# A nanobody against a Fic/DOC family protein

A surface built from helices and loops poses a mixed chemical problem. Its nonpolar side chains favor being covered, while the polar and charged groups among them need partners to replace any water they lose. The target here, a Fic/DOC family protein from Gammaproteobacteria, presented such a surface to a 123-residue nanobody.

Target sequence: PYDLLYWCALHQALFGDIYHWAGELRTIDISKGTTRFCNINRITPEANRLFNQLAQENYLVGLPYDSLIVKLAENYSDLNVIHPFREGNGRAQRLLFEHIIIN

Starting nanobody: QVQLVETGGGLVQAGGSLRLSCVASGGTISGYAMGWFRQAPGKERDFVAGISSDGGRTYYQDSVKGRFTISRDNAKNTVYLQMNSLKPEDTAVYYCKALRISRSRLRVVGQVWGRGTLVTVSS

Computed backbone of the complex, before any changes:
């Protein structure tokens, strides 16, 4: 049951007191060092694709430890490329991933 | 817990408009982030539009931006999706979702789906 609405809600919960735009998708392209993040027009399609892919894998529930580590790293990296917010992506992404793993 | 019922679906010709409503009962939608999702035949459920829990921020799938508008009326406990310039590709079952996260605990305290309403857009 994880999706883009969930991700935005987490960002707002974390940063609502700090940023008046907390929870909003960015409207400009961004990069960090040599990493270029998703074009603003691709945030939603890529998020839909990634969350649907996670759902197909049953949110990684029941995987053997070695397979789990590889899949966690792959999914975390895929989430990071999307980078849907102006700031606070790292904390919001870590919280999202904690929710996925714990549940 | 909140329960959600979608209405307003139906058959419409390409270029037409529909307004979907998502009426909540069993609780208020105040404090909930609200969204619309859709699932076309043989496809997975995709995010379409969302509106923040604090009532002002909206976000849209790129393919519907400029054509669809999400809004909420907390007094009527209702969320709307105004769909204009409809295309056959918009044919799907549309679902409403409500989501509340506790800011103090950073955990989900409510997550609810509606039963869906079918929108068919003919060419």
């Amino acid at each position: 049951p994880y999706d883009l609405l969930y991700w935005c809600a987490l960002h707002q919960a974390l940063f609502g007191d700090i940023y008046h735009w907390a929870g909003e998708l960015r409207t400009i392209d961004i990069s960090k060092g040599t990493t270029r993040f998703c074009n603003i027009n691709r945030i939603t399609p890529e998020a839909n694709r990634l969350f649907n892919q996670l759902a197909q894998e049953n949110y990684l529930v029941g995987l053997p430890y070695d397979s789990l580590i590889v899949k966690l790293a792959e999914n975390y990296s895929d989430l990071n490329v999307i980078h849907p917010f102006r700031e606070g992506n790292g904390r919001a992404q870590r919280l999202l991933f904690e929710h996925i793993i714990i549940n | 817990q909140v329960q959600l019922v979608e209405t307003g679906g139906g058959l419409v010709q390409a270029g037409g408009s529909l307004r979907l409503s998502c009426v909540a009962s069993g609780g208020t939608i105040s404090g909930y982030a609200m969204g619309w999702f859709r699932q076309a035949p043989g496809k997975e459920r995709d995010f379409v539009a969302g509106i923040s829990s604090d009532g002002g921020r909206t976000y849209y799938q790129d393919s519907v931006k400029g054509r669809f508008t999400i809004s909420r009326d907390n007094a009527k406990n209702t969320v709307y999706l105004q769909m204009n310039s409809l295309k056959p590709e918009d044919t799907a079952v549309y679902y409403c979702k409500a989501l509340r996260i506790s800011r103090s605990r950073l955990r989900v305290v409510g997550q609810v789906w509606g039963r869906g309403t079918l929108v068919t857009v003919s060419s």

All structures and outcomes described here came from computation, and none from experiment. Residues are numbered sequentially along each chain, not by an antibody scheme. In each round, substitutions were made in the template, the best design up to that point.

## Round 1: Val108→Pro

The Val108→Pro variant was predicted to bind more strongly than the starting design and became the template. Both side chains at this CDR3 position lay against the target's Tyr6, and the binder's Arg103 gained a hydrogen bond to the backbone of target Gln12. Proline restricts the backbone and may have steadied the loop.

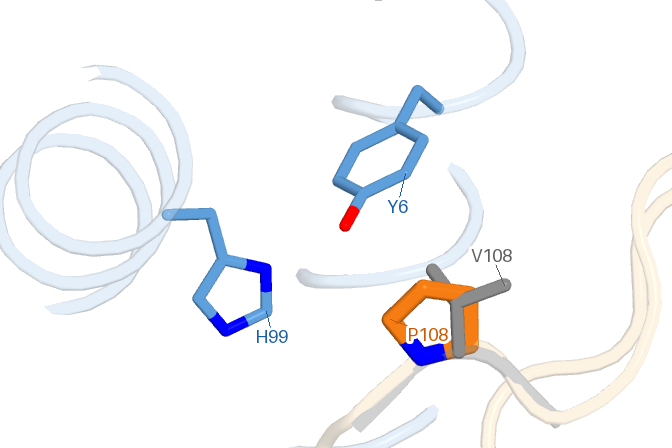
Val108→Pro near target Tyr6 and His99, with the old side chain gray, the new one orange and target residues blue. In every panel, a dashed line is a polar contact in that particular model; the text counts only contacts that most of the models share.

## Round 2: Leu99→Val

One would expect the Leu99→Val variant to bind just as tightly as the template, which was retained. In CDR3, leucine had touched target Leu5, Tyr6 and Ala9. The shorter valine gave up Tyr6, but the binder's Ile101 picked up that contact, perhaps compensating.

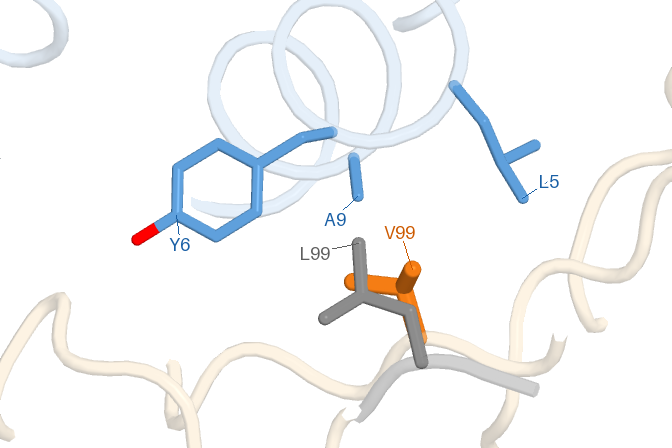
Leu99→Val beside target Leu5, Tyr6 and Ala9.

## Round 3: Lys97→Asn

With Lys97→Asn, the binder ranked far below the template in predicted binding, and the substitution was dropped. This CDR3 lysine had formed a salt bridge with target Asp3 and rested against Leu5. The variant could not be placed reliably on the target, plausibly because asparagine has neither the charge nor the reach for that pairing.

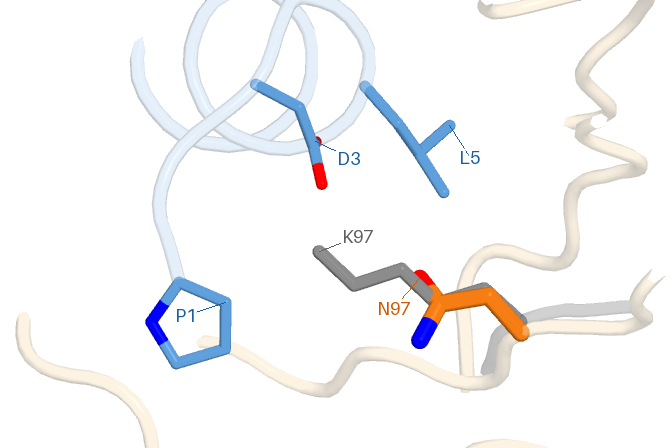
Lys97→Asn with target Pro1, Asp3 and Leu5.

## Round 4: Leu106→Pro

The Leu106→Pro variant was predicted to bind less strongly and was set aside. Like leucine, proline at this CDR3 position contacted target Ala13, Leu14 and Leu95, with a backbone hydrogen bond to His99. These unchanged partners did not explain the decline, although the compact ring may have filled the nonpolar patch less well.

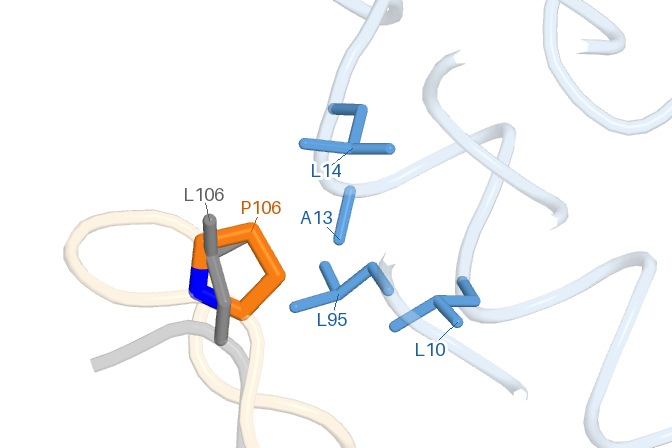
Leu106→Pro among target Leu10, Ala13, Leu14 and Leu95.

## Round 5: Ala33→Val + Asp54→Ser + Arg100→Leu

Tighter binding was expected of this triple variant, which became the template. In CDR1, Val33 settled against target Leu5 and Ala9, which alanine had only grazed. In CDR2, Ser54 hydrogen-bonded to target Glu24, whereas aspartate had merely brushed Gln12. In CDR3, Leu100 made marginal contact with target Gln12, where arginine had lacked a steady partner. The binder's Gly31 also gained a backbone hydrogen bond to that glutamine, while framework Glu44 lost its contacts with target Asn52 and Gln56. This round alone could not apportion the credit.

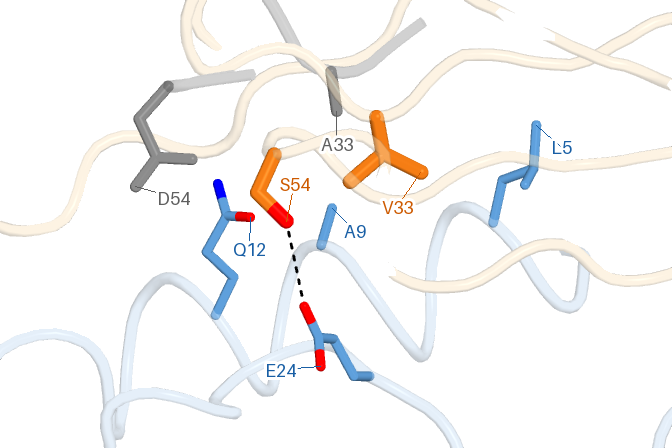
Ala33→Val and Asp54→Ser with target Leu5, Ala9, Gln12 and Glu24.

## Round 6: Tyr59→Pro + Leu100→Phe + Ser102→Ala

With these substitutions, the modelled binder fell far below the template, and none was kept. Tyr59 of CDR2 had hydrogen-bonded to the backbone of target Leu25 and lain against Leu25 and Thr44; proline preserved only the packing on Leu25. In CDR3, positions 100 and 102 lost their faint contacts with target Gln12 and Ala13. Losing the tyrosine was a plausible cause, but it was not tested alone.

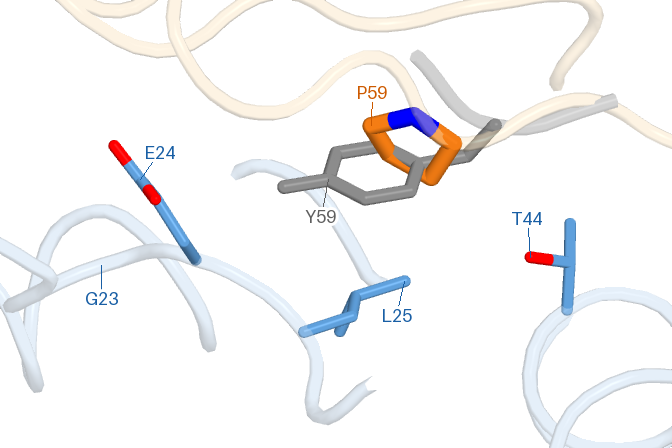
Tyr59→Pro near target Gly23, Glu24, Leu25 and Thr44.

## Round 7: Arg57→Ile

The Arg57→Ile variant was predicted to bind about as strongly as the template, which stood. The CDR2 arginine had lain against target Glu24 and Thr27, and isoleucine kept the Glu24 contact. Despite the neighboring acid, a positive charge here seemed dispensable.

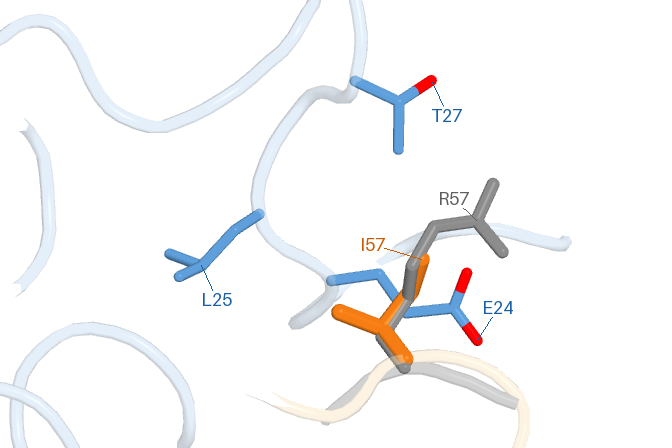
Arg57→Ile beside target Glu24, Leu25 and Thr27.

## Round 8: Pro108→Lys

One would expect Pro108→Lys to leave affinity much the same, and proline stayed. Lysine lost the contact with target Tyr6 and found no steady replacement, while the binder's Arg107 reached target Ile102 and Leu99 reached target Leu5. Neither the Tyr6 contact nor proline's rigidity therefore appeared essential, leaving the earlier gain over valine without a clear explanation.

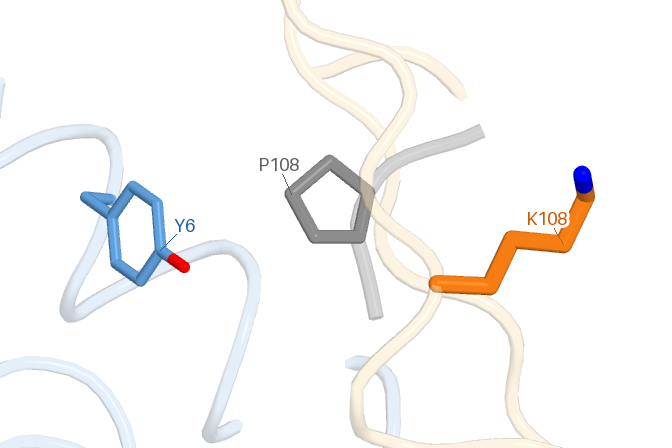
Pro108→Lys near target Tyr6.

## Round 9: Val33→Asp

With Val33→Asp, predicted binding dropped far below that of the template, and valine was retained. Aspartate still touched target Ala9 but no longer Leu5, and the hydrogen bond from binder Gly31 to target Gln12 disappeared. Stripping water from a carboxylate against a nonpolar helix face was probably costly.

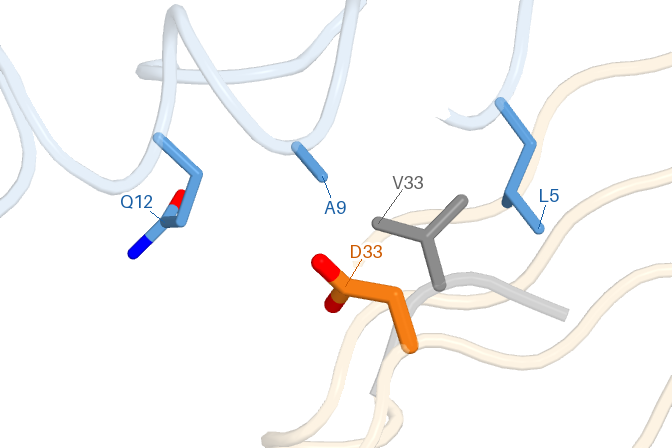
Val33→Asp with target Leu5, Ala9 and Gln12.

## Round 10: Val33→Thr

The Val33→Thr variant was computed to bind about as strongly as the template and did not replace it. Threonine held the contact with target Leu5 but not Ala9. Uncharged and branched like valine, it suggested that this position tolerated a hydroxyl far better than a negative charge.

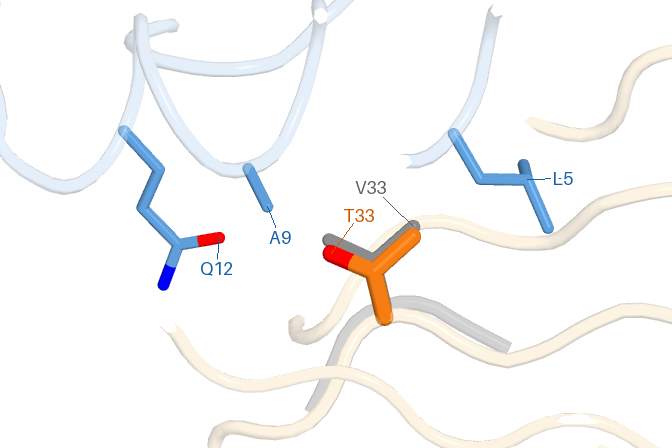
Val33→Thr with target Leu5, Ala9 and Gln12.

## Round 11: Arg103→Val

Roughly equal affinity was expected for Arg103→Val, and the template was unchanged. The CDR3 arginine had stretched across target Ala13, Gly16 and Asp17, forming a salt bridge with the last, whereas valine scarcely reached Ala13. That ion pair apparently contributed little, perhaps because water competed for both charges.

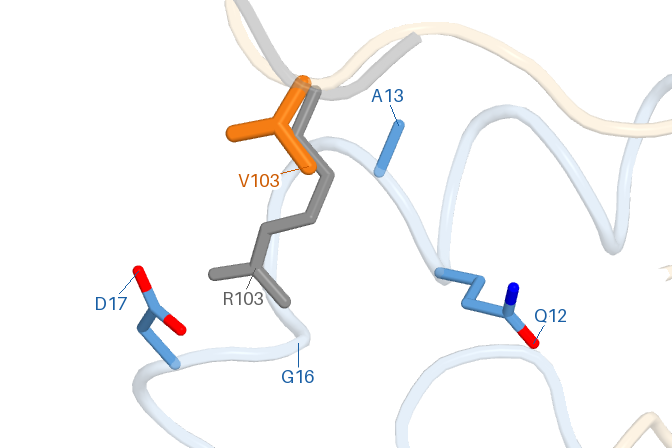
Arg103→Val near target Gln12, Ala13, Gly16 and Asp17.

## Round 12: Ser52→Phe + Asp at Ser54 + Arg57→Thr

With Ser52→Phe + Ser54→Asp + Arg57→Thr, all in CDR2, the binder ranked far lower in predicted binding and was discarded. Ser52 had touched target Glu24, whereas phenylalanine lay against Cys8, Gln12 and Gly23. Asp54 lost serine's hydrogen bond to target Glu24, and Thr57 touched Glu24 but not Thr27. The binder's Gly31 and Val33 also lost contact with target Gln12 and Ala9, respectively. The bulky ring may have displaced the binder, though its effect was not isolated.

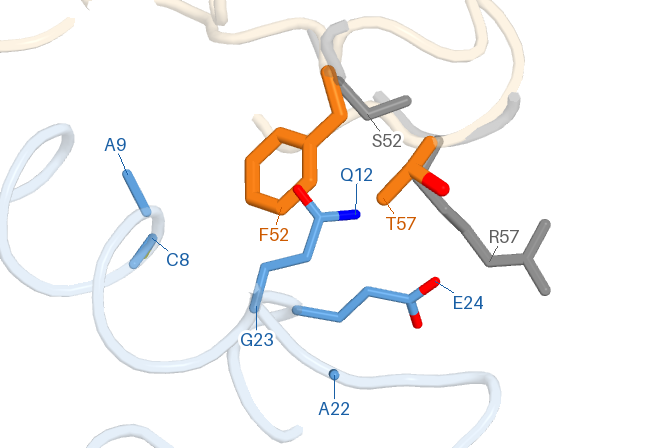
Ser52→Phe and Arg57→Thr with target Cys8, Ala9, Gln12, Ala22, Gly23 and Glu24, the old binder laid onto the new pose.

## Round 13: Ser54→Asp

The Ser54→Asp variant was predicted to bind less strongly, so serine remained. A hydrogen bond to target Glu24 gave way to two negative charges in close proximity, which presumably repelled each other. This reversion supported a role for serine in the gain of round 5, and suggested that aspartate explained only part of the larger loss in round 12.

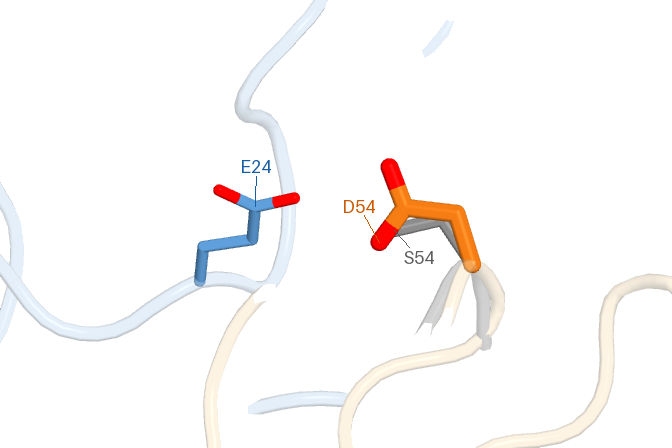
Ser54→Asp beside target Glu24.

## Round 14: Gly35→Lys

One would expect the Gly35→Lys variant to bind far more weakly, and it was not pursued. The CDR1 glycine had just skimmed target Leu5, and with lysine no dependable binding arrangement emerged. There was probably no room for a long, charged side chain.

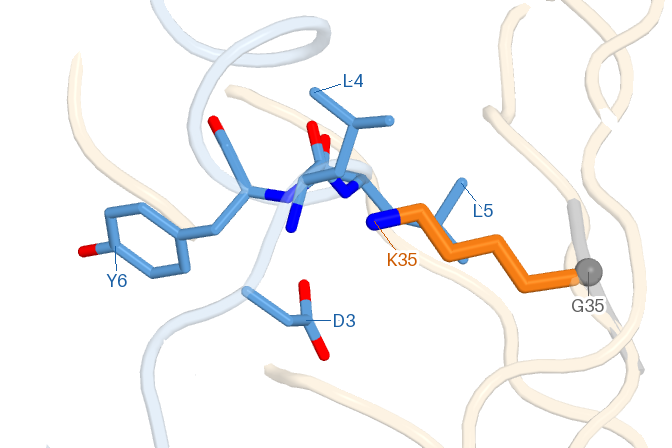
Gly35→Lys near target Asp3, Leu4, Leu5 and Tyr6, the variant laid onto the earlier design's pose.

## Round 15: Gly50→Ile

With Gly50→Ile, the binder again placed far below the template in predicted binding, and glycine was kept. This CDR2 glycine had hardly touched target Leu5, whereas isoleucine pressed on Leu4 and Leu5. Binder Arg57 gained a salt bridge to target Glu24, but Ser52 and Ser54 lost their hold on that residue, and framework Phe47 left target Leu5. The added bulk seemed to disturb the surrounding fit despite its suitable nonpolar chemistry.

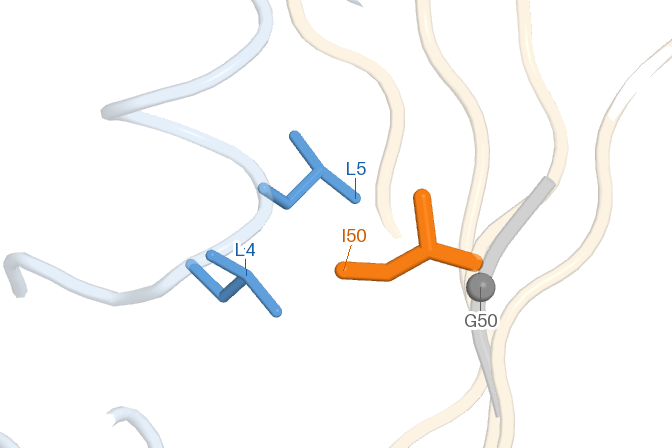
Gly50→Ile against target Leu4 and Leu5.

## Round 16: Leu99→Val

On this template, the Leu99→Val variant was predicted to bind more strongly, and it was adopted. Valine kept leucine's contacts with target Tyr6 and Ala9. Around it, binder Val33 reached target Cys8, Phe37 reached target Asp3, and Lys97 reached target Leu5. The same substitution had been neutral in round 2, so its value depended on context. With a larger side chain now at binder position 33, trimming position 99 may have allowed a closer fit.

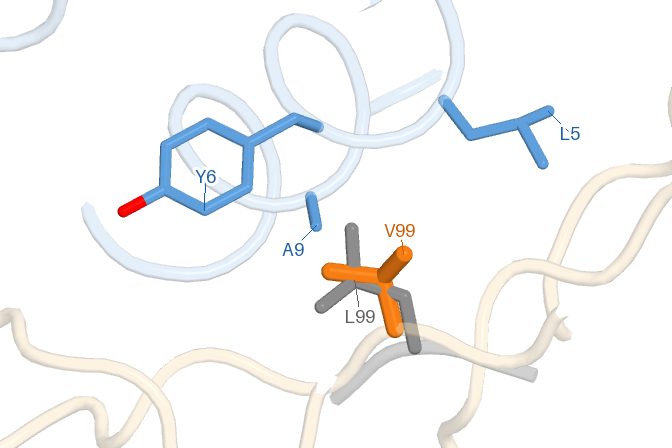
Leu99→Val beside target Leu5, Tyr6 and Ala9.

## The resulting design

The best design overall carried Ala33→Val + Asp54→Ser + Leu99→Val + Arg100→Leu + Val108→Pro. Its predicted binding was far better than that of the starting nanobody, and its interface was modelled with confidence.

Final nanobody: QVQLVETGGGLVQAGGSLRLSCVASGGTISGYVMGWFRQAPGKERDFVAGISSSGGRTYYQDSVKGRFTISRDNAKNTVYLQMNSLKPEDTAVYYCKAVLISRSRLRPVGQVWGRGTLVTVSS

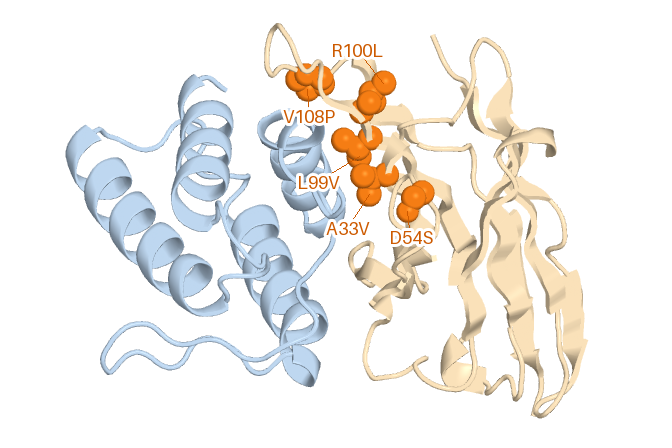
The whole final complex, with the target pale blue, the binder pale orange and side chains that differ from the start as orange spheres.

## What the target asked of a binder

The predictions favored a close, largely nonpolar fit over the target helix bearing Leu5, Tyr6, Cys8 and Ala9. Compact, uncharged side chains suited binder positions 33 and 99, with valine at both in the best design, and glycine was preferred at 35 and 50. Leucine served better than proline at binder position 106, against target Ala13, Leu14 and Leu95.

Among polar contacts, the models favored binder Lys97 opposite target Asp3 and a neutral hydrogen-bond donor, Ser54, opposite target Glu24. Binder Tyr59, bonded to the backbone of target Leu25, appeared worth preserving, though on less direct evidence. Binder positions 57, 103 and 108 were more forgiving.

The predictions weighed against a negative charge at binder positions 33 and 54, shortening and neutralizing Lys97, and adding bulk at 35, 50 and possibly 52, even where it created new contacts.